# Reshaping a minibinder against a Spo0A homolog

A phenylalanine juts from one helix of this site, with leucines and an isoleucine nearby and charged residues around the rim. The target is a stage 0 sporulation protein A homolog from Bacillota, and the binder was an 85-residue miniprotein. Every structure and every verdict on binding here was computed, not measured.

Target sequence: MPTLLVVDDQPGICRLFLELFHDQGLRVITAGSGDEALVRLKAECPDVLLLDLKLPGEDGTFVLQQARRMHPHLPVILMTGYREAEFPNEATREAGVVAVLRKPFDIFEARRLVLDCCLAPLAKEA

Starting binder: SFKEKVKALLEQIKKAKEGGNSSEIIRALIRLLELVRGNKEKSRAFNEILLAILRYGEEDEDGENEYDVVFVVDDEVIEALEKLL

Co-folded model of the target and the binder:
Amino acid sequence: MPTLLVVDDQPGICRLFLELFHDQGLRVITAGSGDEALVRLKAECPDVLLLDLKLPGEDGTFVLQQARRMHPHLPVILMTGYREAEFPNEATREAGVVAVLRKPFDIFEARRLVLDCCLAPLAKEA
Amino acid sequence: SFKEKVKALLEQIKKAKEGGNSSEIIRALIRLLELVRGNKEKSRAFNEILLAILRYGEEDEDGENEYDVVFVVDDEVIEALEKLL
């Protein structure tokens, strides 16, 4: 069963993804901080990482670097803040970053991006 | 049958609110959003409302996982959703 790791310090965002994929053949795990994210990445092998770069504690950029080191083929979807300002962070150009979602994001666009990362290989097997 | 589906989902939200079931409220809100996907203006407005509902509860300073959509989704929010849909 594919696994999504959601890293966001806003519990409502984490809750959204838990409910969005409820009963849809996708396991969702969450982390509210950079430190918790690193614990999850060491303990689990997620199939897609959804990562907010603005985190308490460890910088989201550091989490991204460690995720890429631990899991070199892990596709990453980045989330940016609620302001309209573009994120001129080199992280958005990092290999493995397949998309960037700007808050407030389209919920079904986010769902589509996650599923494209997780379930496209499964569809080919059917 | 669109208005009937909206009415049924709003009743599910009211029922889930009485039972304190925040997961069911969120799932019903997601289903409402699915119903309006074909209307760009309504789906954009509702998408922002749903994200605001989730963000609004996160600013609770108690630090508990006791953010509760049950309290954020009050009669005024339900009435606003009825007017939008």

The binder's second helix lay across target R15, E19, L20 and that phenylalanine, F108. Its third helix met target G12, L16 and the stretch from P104 to I107. All swaps were in the binder, each variant building on the best design so far.

## I26->Y, N47->Y and E58->N

Binder I26 packed on target R15 and E19, while N47 hydrogen-bonded to the target backbone at F105 and I107, and E58 at G12 and I13. The variant was predicted to bind less avidly than the starting design. The pose shifted, and although Y26 added target L16, Y47 only grazed D106 and N58 kept just Q10. Losing the backbone hydrogen bonds probably hurt.

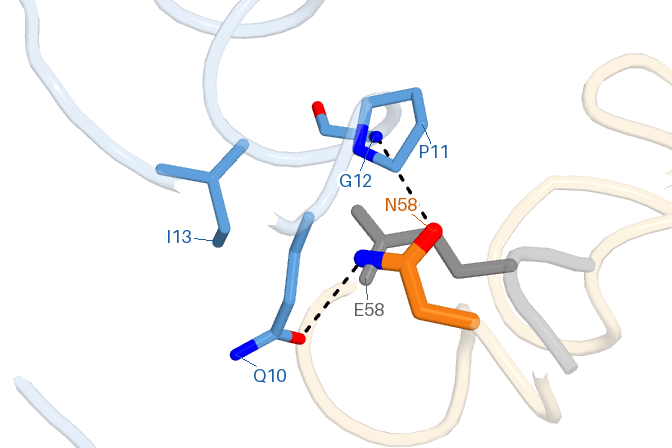
E58->N beside target Q10, P11, G12 and I13, with the old side chain gray, the new one orange and the target's residues blue. Here and below, any dashes link polar atoms that lie close in one sampled model; the text goes by what most predictions agree on, which may be fewer bonds.

## L33->Y, E34->S and R55->K

L33 rested on target I107 and F108, E34 formed a salt bridge with R111, and R55 lay against Y82. The swaps loosened the modelled grip. Y33 gained a hydrogen bond to target D106, but the R111 bridge and Y82 contact vanished. Binder N47 and L50 also left I107, perhaps displaced by the tyrosine.

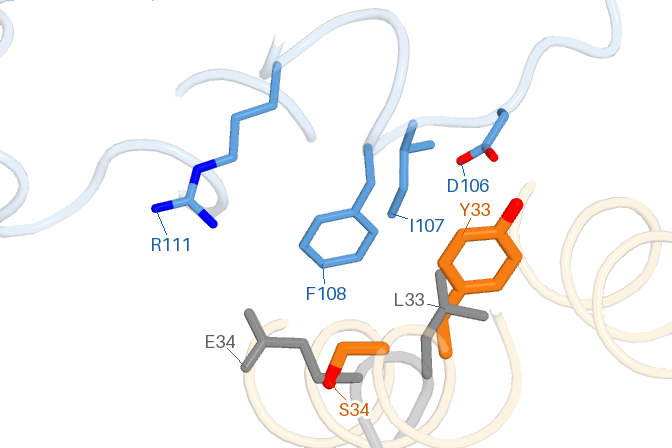
L33->Y and E34->S with target D106, I107, F108 and R111.

## I30->M, L33->Y and E58->I

I30 sat against target E19, L20 and F108, L33 against I107 and F108, and E58 against Q10 through I13. Predicted binding was judged far worse. No reliable pose emerged, so contacts could not explain it, though isoleucine cannot supply glutamate's side-chain hydrogen bonds.

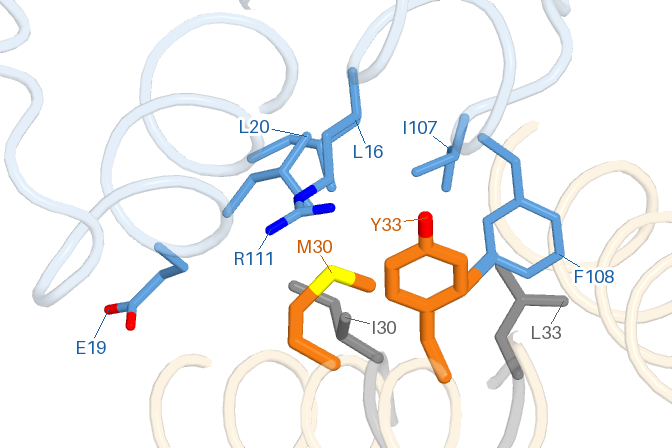
I30->M and L33->Y with target L16, E19, L20, I107, F108 and R111.

## I30->M, L33->A and R37->F

All three original residues touched target F108, and R37 also lay near the like charge of R111. Against the starting design, these swaps conferred greatly diminished predicted binding. The model found no convincing placement, and none of the three could be blamed individually.

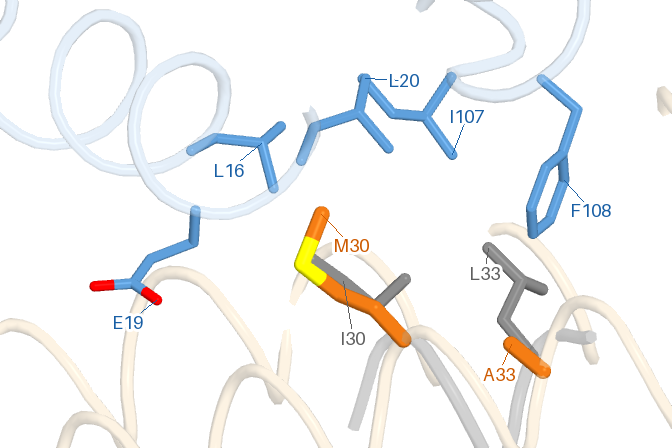
I30->M and L33->A with target L16, E19, L20, I107 and F108.

## I30->D and N47->S

I30 covered target L20 beside E19, and N47 held the backbone of F105 and I107. In the model, the pair appeared to impair binding severely, leaving no trustworthy pose. Aspartate would put a negative charge beside a glutamate and a nonpolar patch, while serine may be too short to reach the backbone.

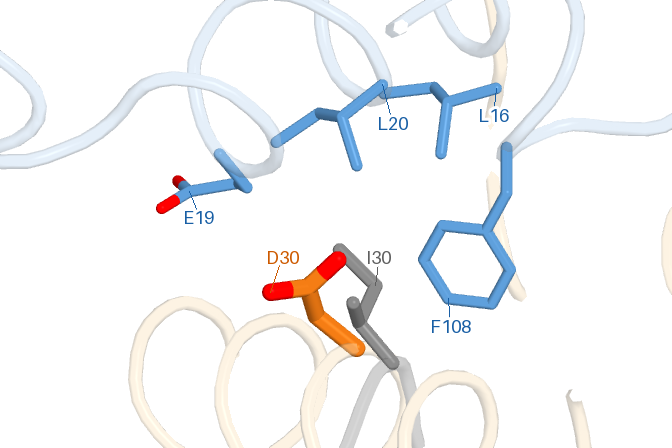
I30->D laid onto the earlier design's pose, with target L16, E19, L20 and F108.

## E34->F, L54->V and E64->P

E34 touched target F108 and paired with R111, L54 packed on G12 and L16, and E64 had no lasting contact. With these swaps, binding was expected to be better, and this became the best design so far. F34 spread across target L20, F108 and R111, V54 kept G12, and P64 stayed clear. A ring on this largely nonpolar patch plausibly outweighed the lost salt bridge, although it was not tested alone.

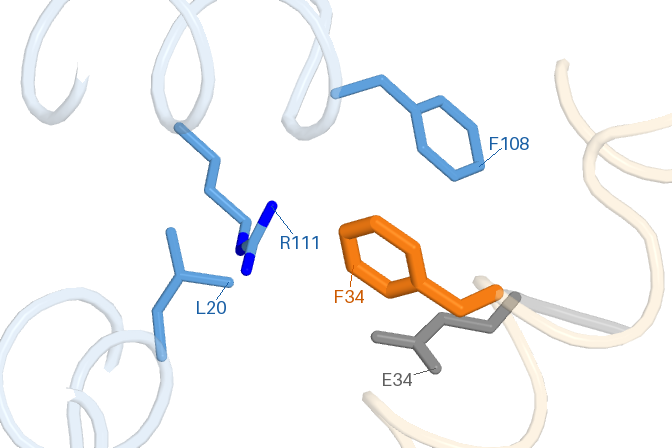
E34->F with target L20, F108 and R111.

## R27->G, F34->W and E58->P

R27 formed a salt bridge with target E19, F34 covered L20, F108 and R111, and E58 now touched P11. The variant was predicted to bind far less avidly than the best design so far. The binder shifted, W34 landed on target Q24, G27 scarcely reached E19, and P58 lost contact. Giving up both the charge pair and the aromatic packing likely cost it its seat.

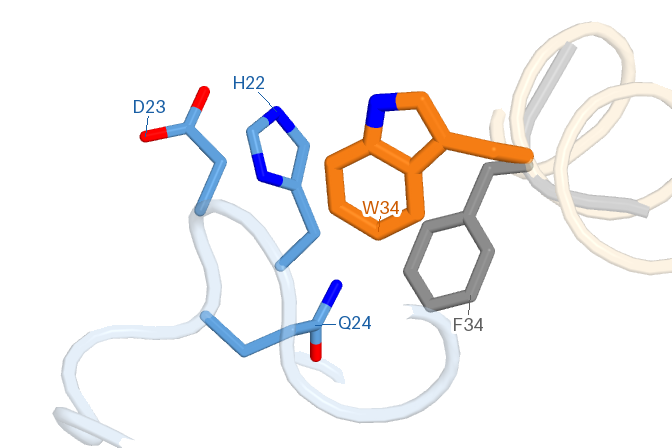
F34->W with the old binder laid onto the new pose, near target H22, D23 and Q24.

## I30->W, F34->H and R55->M

I30 packed on target L16, E19 and L20, F34 on the patch around F108, and R55 only brushed Q10. The predicted grip loosened. W30 reached target L20, I107, F108 and R111, and M55 met Q10 and I13, but H34 retained only F108. The bulky tryptophan may have taken over space that phenylalanine had filled better.

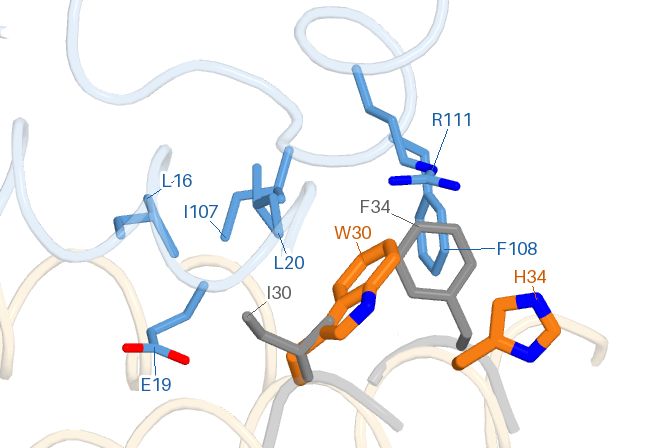
I30->W and F34->H with target L16, E19, L20, I107, F108 and R111.

## L33->F, S43->E and L50->M

L33 and S43 both touched target F108, and L50 packed on L16 and I107. Computed binding came out far worse, without a dependable pose. Crowding or a new charge beside F108 could have been responsible, but there were no contacts to check.

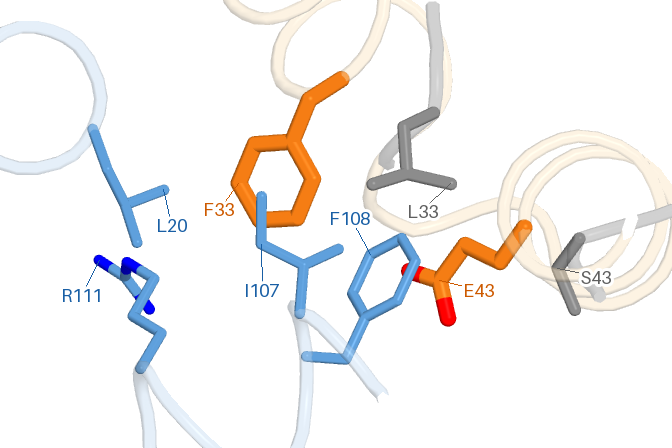
L33->F and S43->E with target L20, I107, F108 and R111.

## L33->V, R55->P and E58->R

L33 lay on target I107 and F108, R55 grazed Q10, and E58 touched P11. Against the best design so far, the swaps conferred diminished binding in the prediction. V33 kept both partners and P55 still grazed Q10, but R58 made no steady contact, and hydrogen bonds to target R15 and E19 disappeared. Proline may have distorted the third helix.

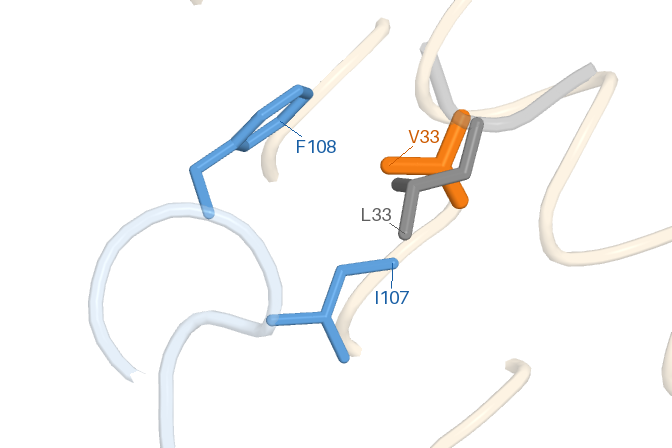
L33->V with target I107 and F108.

## I26->L, L33->E and L50->I

I26 packed on target R15 and E19, L33 on I107 and F108, and L50 on L16 and I107. The swaps appeared to impair modelled binding greatly, and no credible pose was found. A glutamate pressed against nonpolar side chains was the likeliest cause, though the subtler swaps may have contributed.

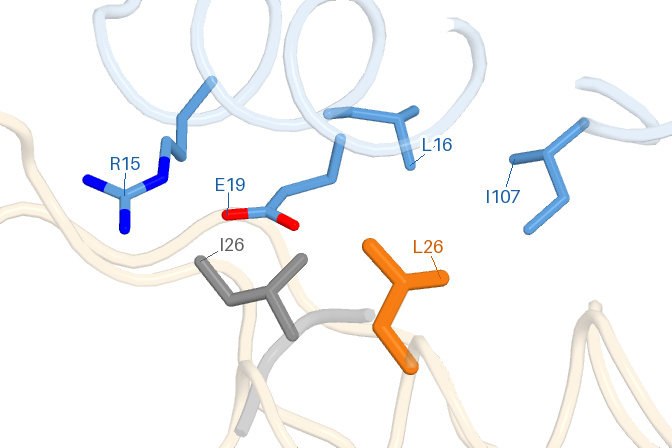
I26->L with target R15, L16, E19 and I107.

## R27->K, L51->P and E58->T

R27 paired with target E19, L51 packed on P104, F105 and I107, and E58 met P11. With these changes, binding was expected to be far poorer. The binder could not be placed with confidence. Lysine preserved the charge, so suspicion fell more on a proline inside the third helix.

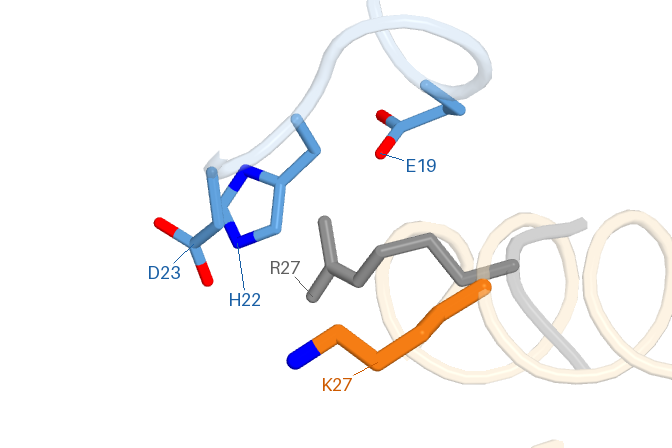
R27->K laid onto the earlier design's pose, with target E19, H22 and D23.

## L33->I and F34->E

Both original residues packed on target F108, with L33 also reaching I107 and F34 reaching L20 and R111. The variant was predicted to bind much less avidly. The pose moved, I33 lost target I107, and E34 regained the R111 salt bridge but left L20. This supported the value of phenylalanine at 34, although the branched isoleucine may have shared the blame.

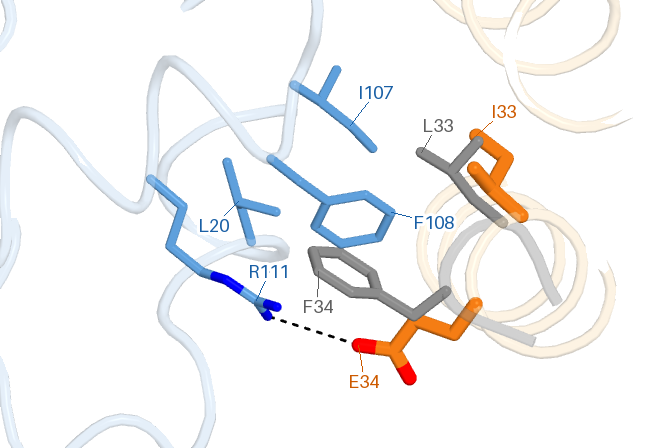
F34->E and L33->I with target L20, I107, F108 and R111.

## S23->N, E59->P and E66->D

S23 hydrogen-bonded to target E19, while E59 and E66 sat in a loop without steady contacts. The swaps tightened the predicted grip and were carried forward. N23 bonded to target R15 and P59 packed on P11, while D66 stayed free. Binder Y67 also reached target R15 and L18, suggesting that the loop had settled against the target, perhaps stiffened by proline.

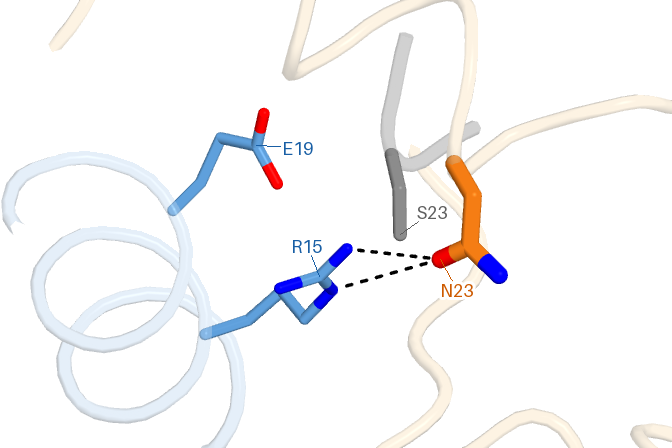
S23->N with target R15 and E19.

## L33->A and L51->M

L33 touched target I107 and F108, and L51 touched P104, F105 and I107. Predicted binding was judged better, making this the best design so far. A33 kept only F108, while M51 exchanged I107 for L16. Flexible methionine may have fitted that surface more closely. L33->A had also appeared in a variant that fared badly, so its effect may depend on the accompanying swaps.

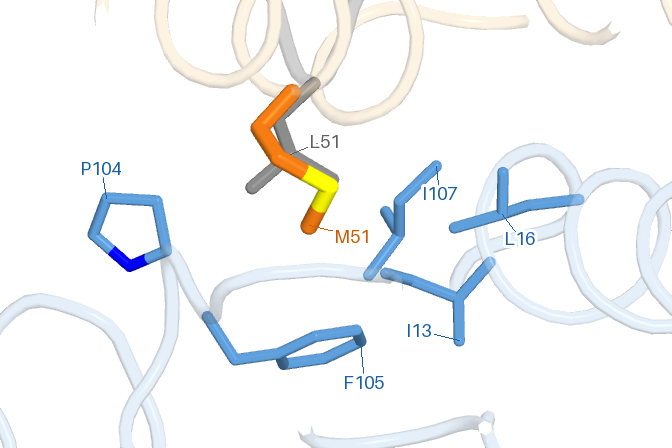
L51->M with target I13, L16, P104, F105 and I107.

## K17->R and V77->T

Neither K17, in the binder's first helix, nor V77, in its fourth, had a steady target contact. The swaps conferred essentially no change in predicted binding and were not kept. Both new residues also stayed off the target, as might be expected of mild changes away from the interface.

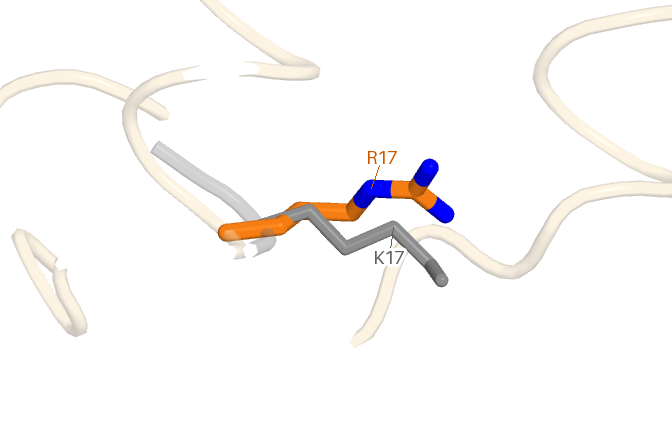
K17->R, with no target residue close enough to draw.

## A33->V, N47->Q and R55->M

A33 touched target F108, N47 bonded to the backbone of F105 and I107, and R55 was back against Y82. The swaps appeared to impair computed binding sharply. V33 added target I107 and M55 made a backbone hydrogen bond to Q10, but Y82 was released and Q47 lost the F105 bond. Glutamine's extra length may have spoiled the fit, though the contacts hardly explained so large a drop.

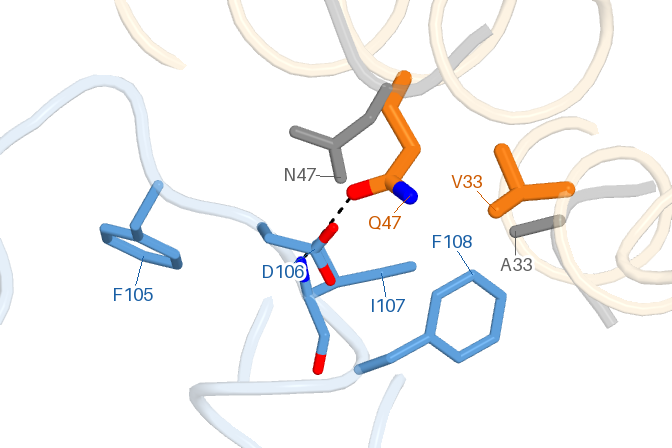
N47->Q and A33->V with target F105, D106, I107 and F108.

## N65->E and Y67->V

N65 had no lasting contact, and Y67 packed on target L18. With both replaced, binding was expected to be far poorer. Neither new residue held the target, and binder M51 lost L16. Valine was probably too short to reach L18, and either swap may have unsettled the loop.

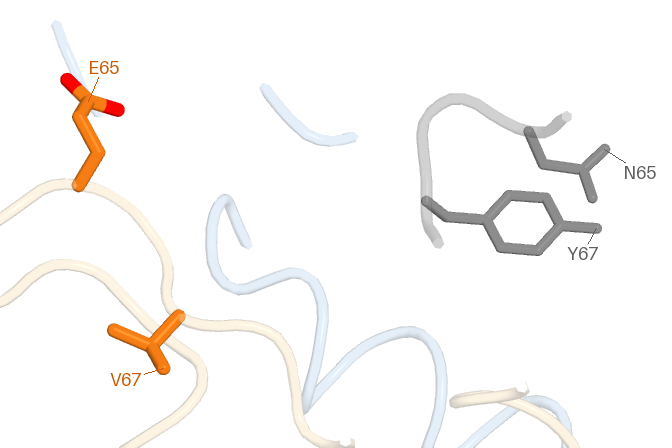
Y67->V and N65->E, with the old binder laid onto the new pose and no target residue close enough to draw.

## The best design overall

The best design carried S23->N, L33->A, E34->F, L51->M, L54->V, E59->P, E64->P and E66->D. It was predicted to bind far better than the start, with a confidently modelled interface.

Final binder: SFKEKVKALLEQIKKAKEGGNSNEIIRALIRLAFLVRGNKEKSRAFNEILMAIVRYGEPDEDGPNDYDVVFVVDDEVIEALEKLL

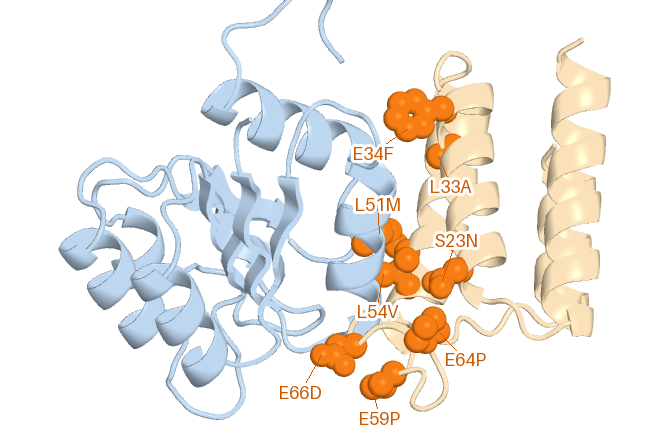
The whole final complex, with the target pale blue, the binder pale orange and side chains that differ from the start as orange spheres.

## What this target wants from a binder

The predictions favored nonpolar cover for target L16, L20, I107 and F108. On the binder, that meant phenylalanine at 34, isoleucine at 30 and leucine at 50, with alanine at 33 paired with methionine at 51. Among polar contacts, they favored asparagine at 47 for the target's F105 and I107 backbone, arginine at 27 for E19, and asparagine at 23 for R15. At the edge, binder V54, P59 and Y67 covered target G12, P11 and L18 respectively.

Variants fared worse with acids at binder positions 30, 33 or 43, large rings at 30 or 33, prolines in the third helix, or any tested replacement of N47, R55 or E58. Because swaps always came in groups, these preferences are inferences, but the predictions repeatedly favored preserving the backbone hydrogen bonds and close packing over simply adding contacts.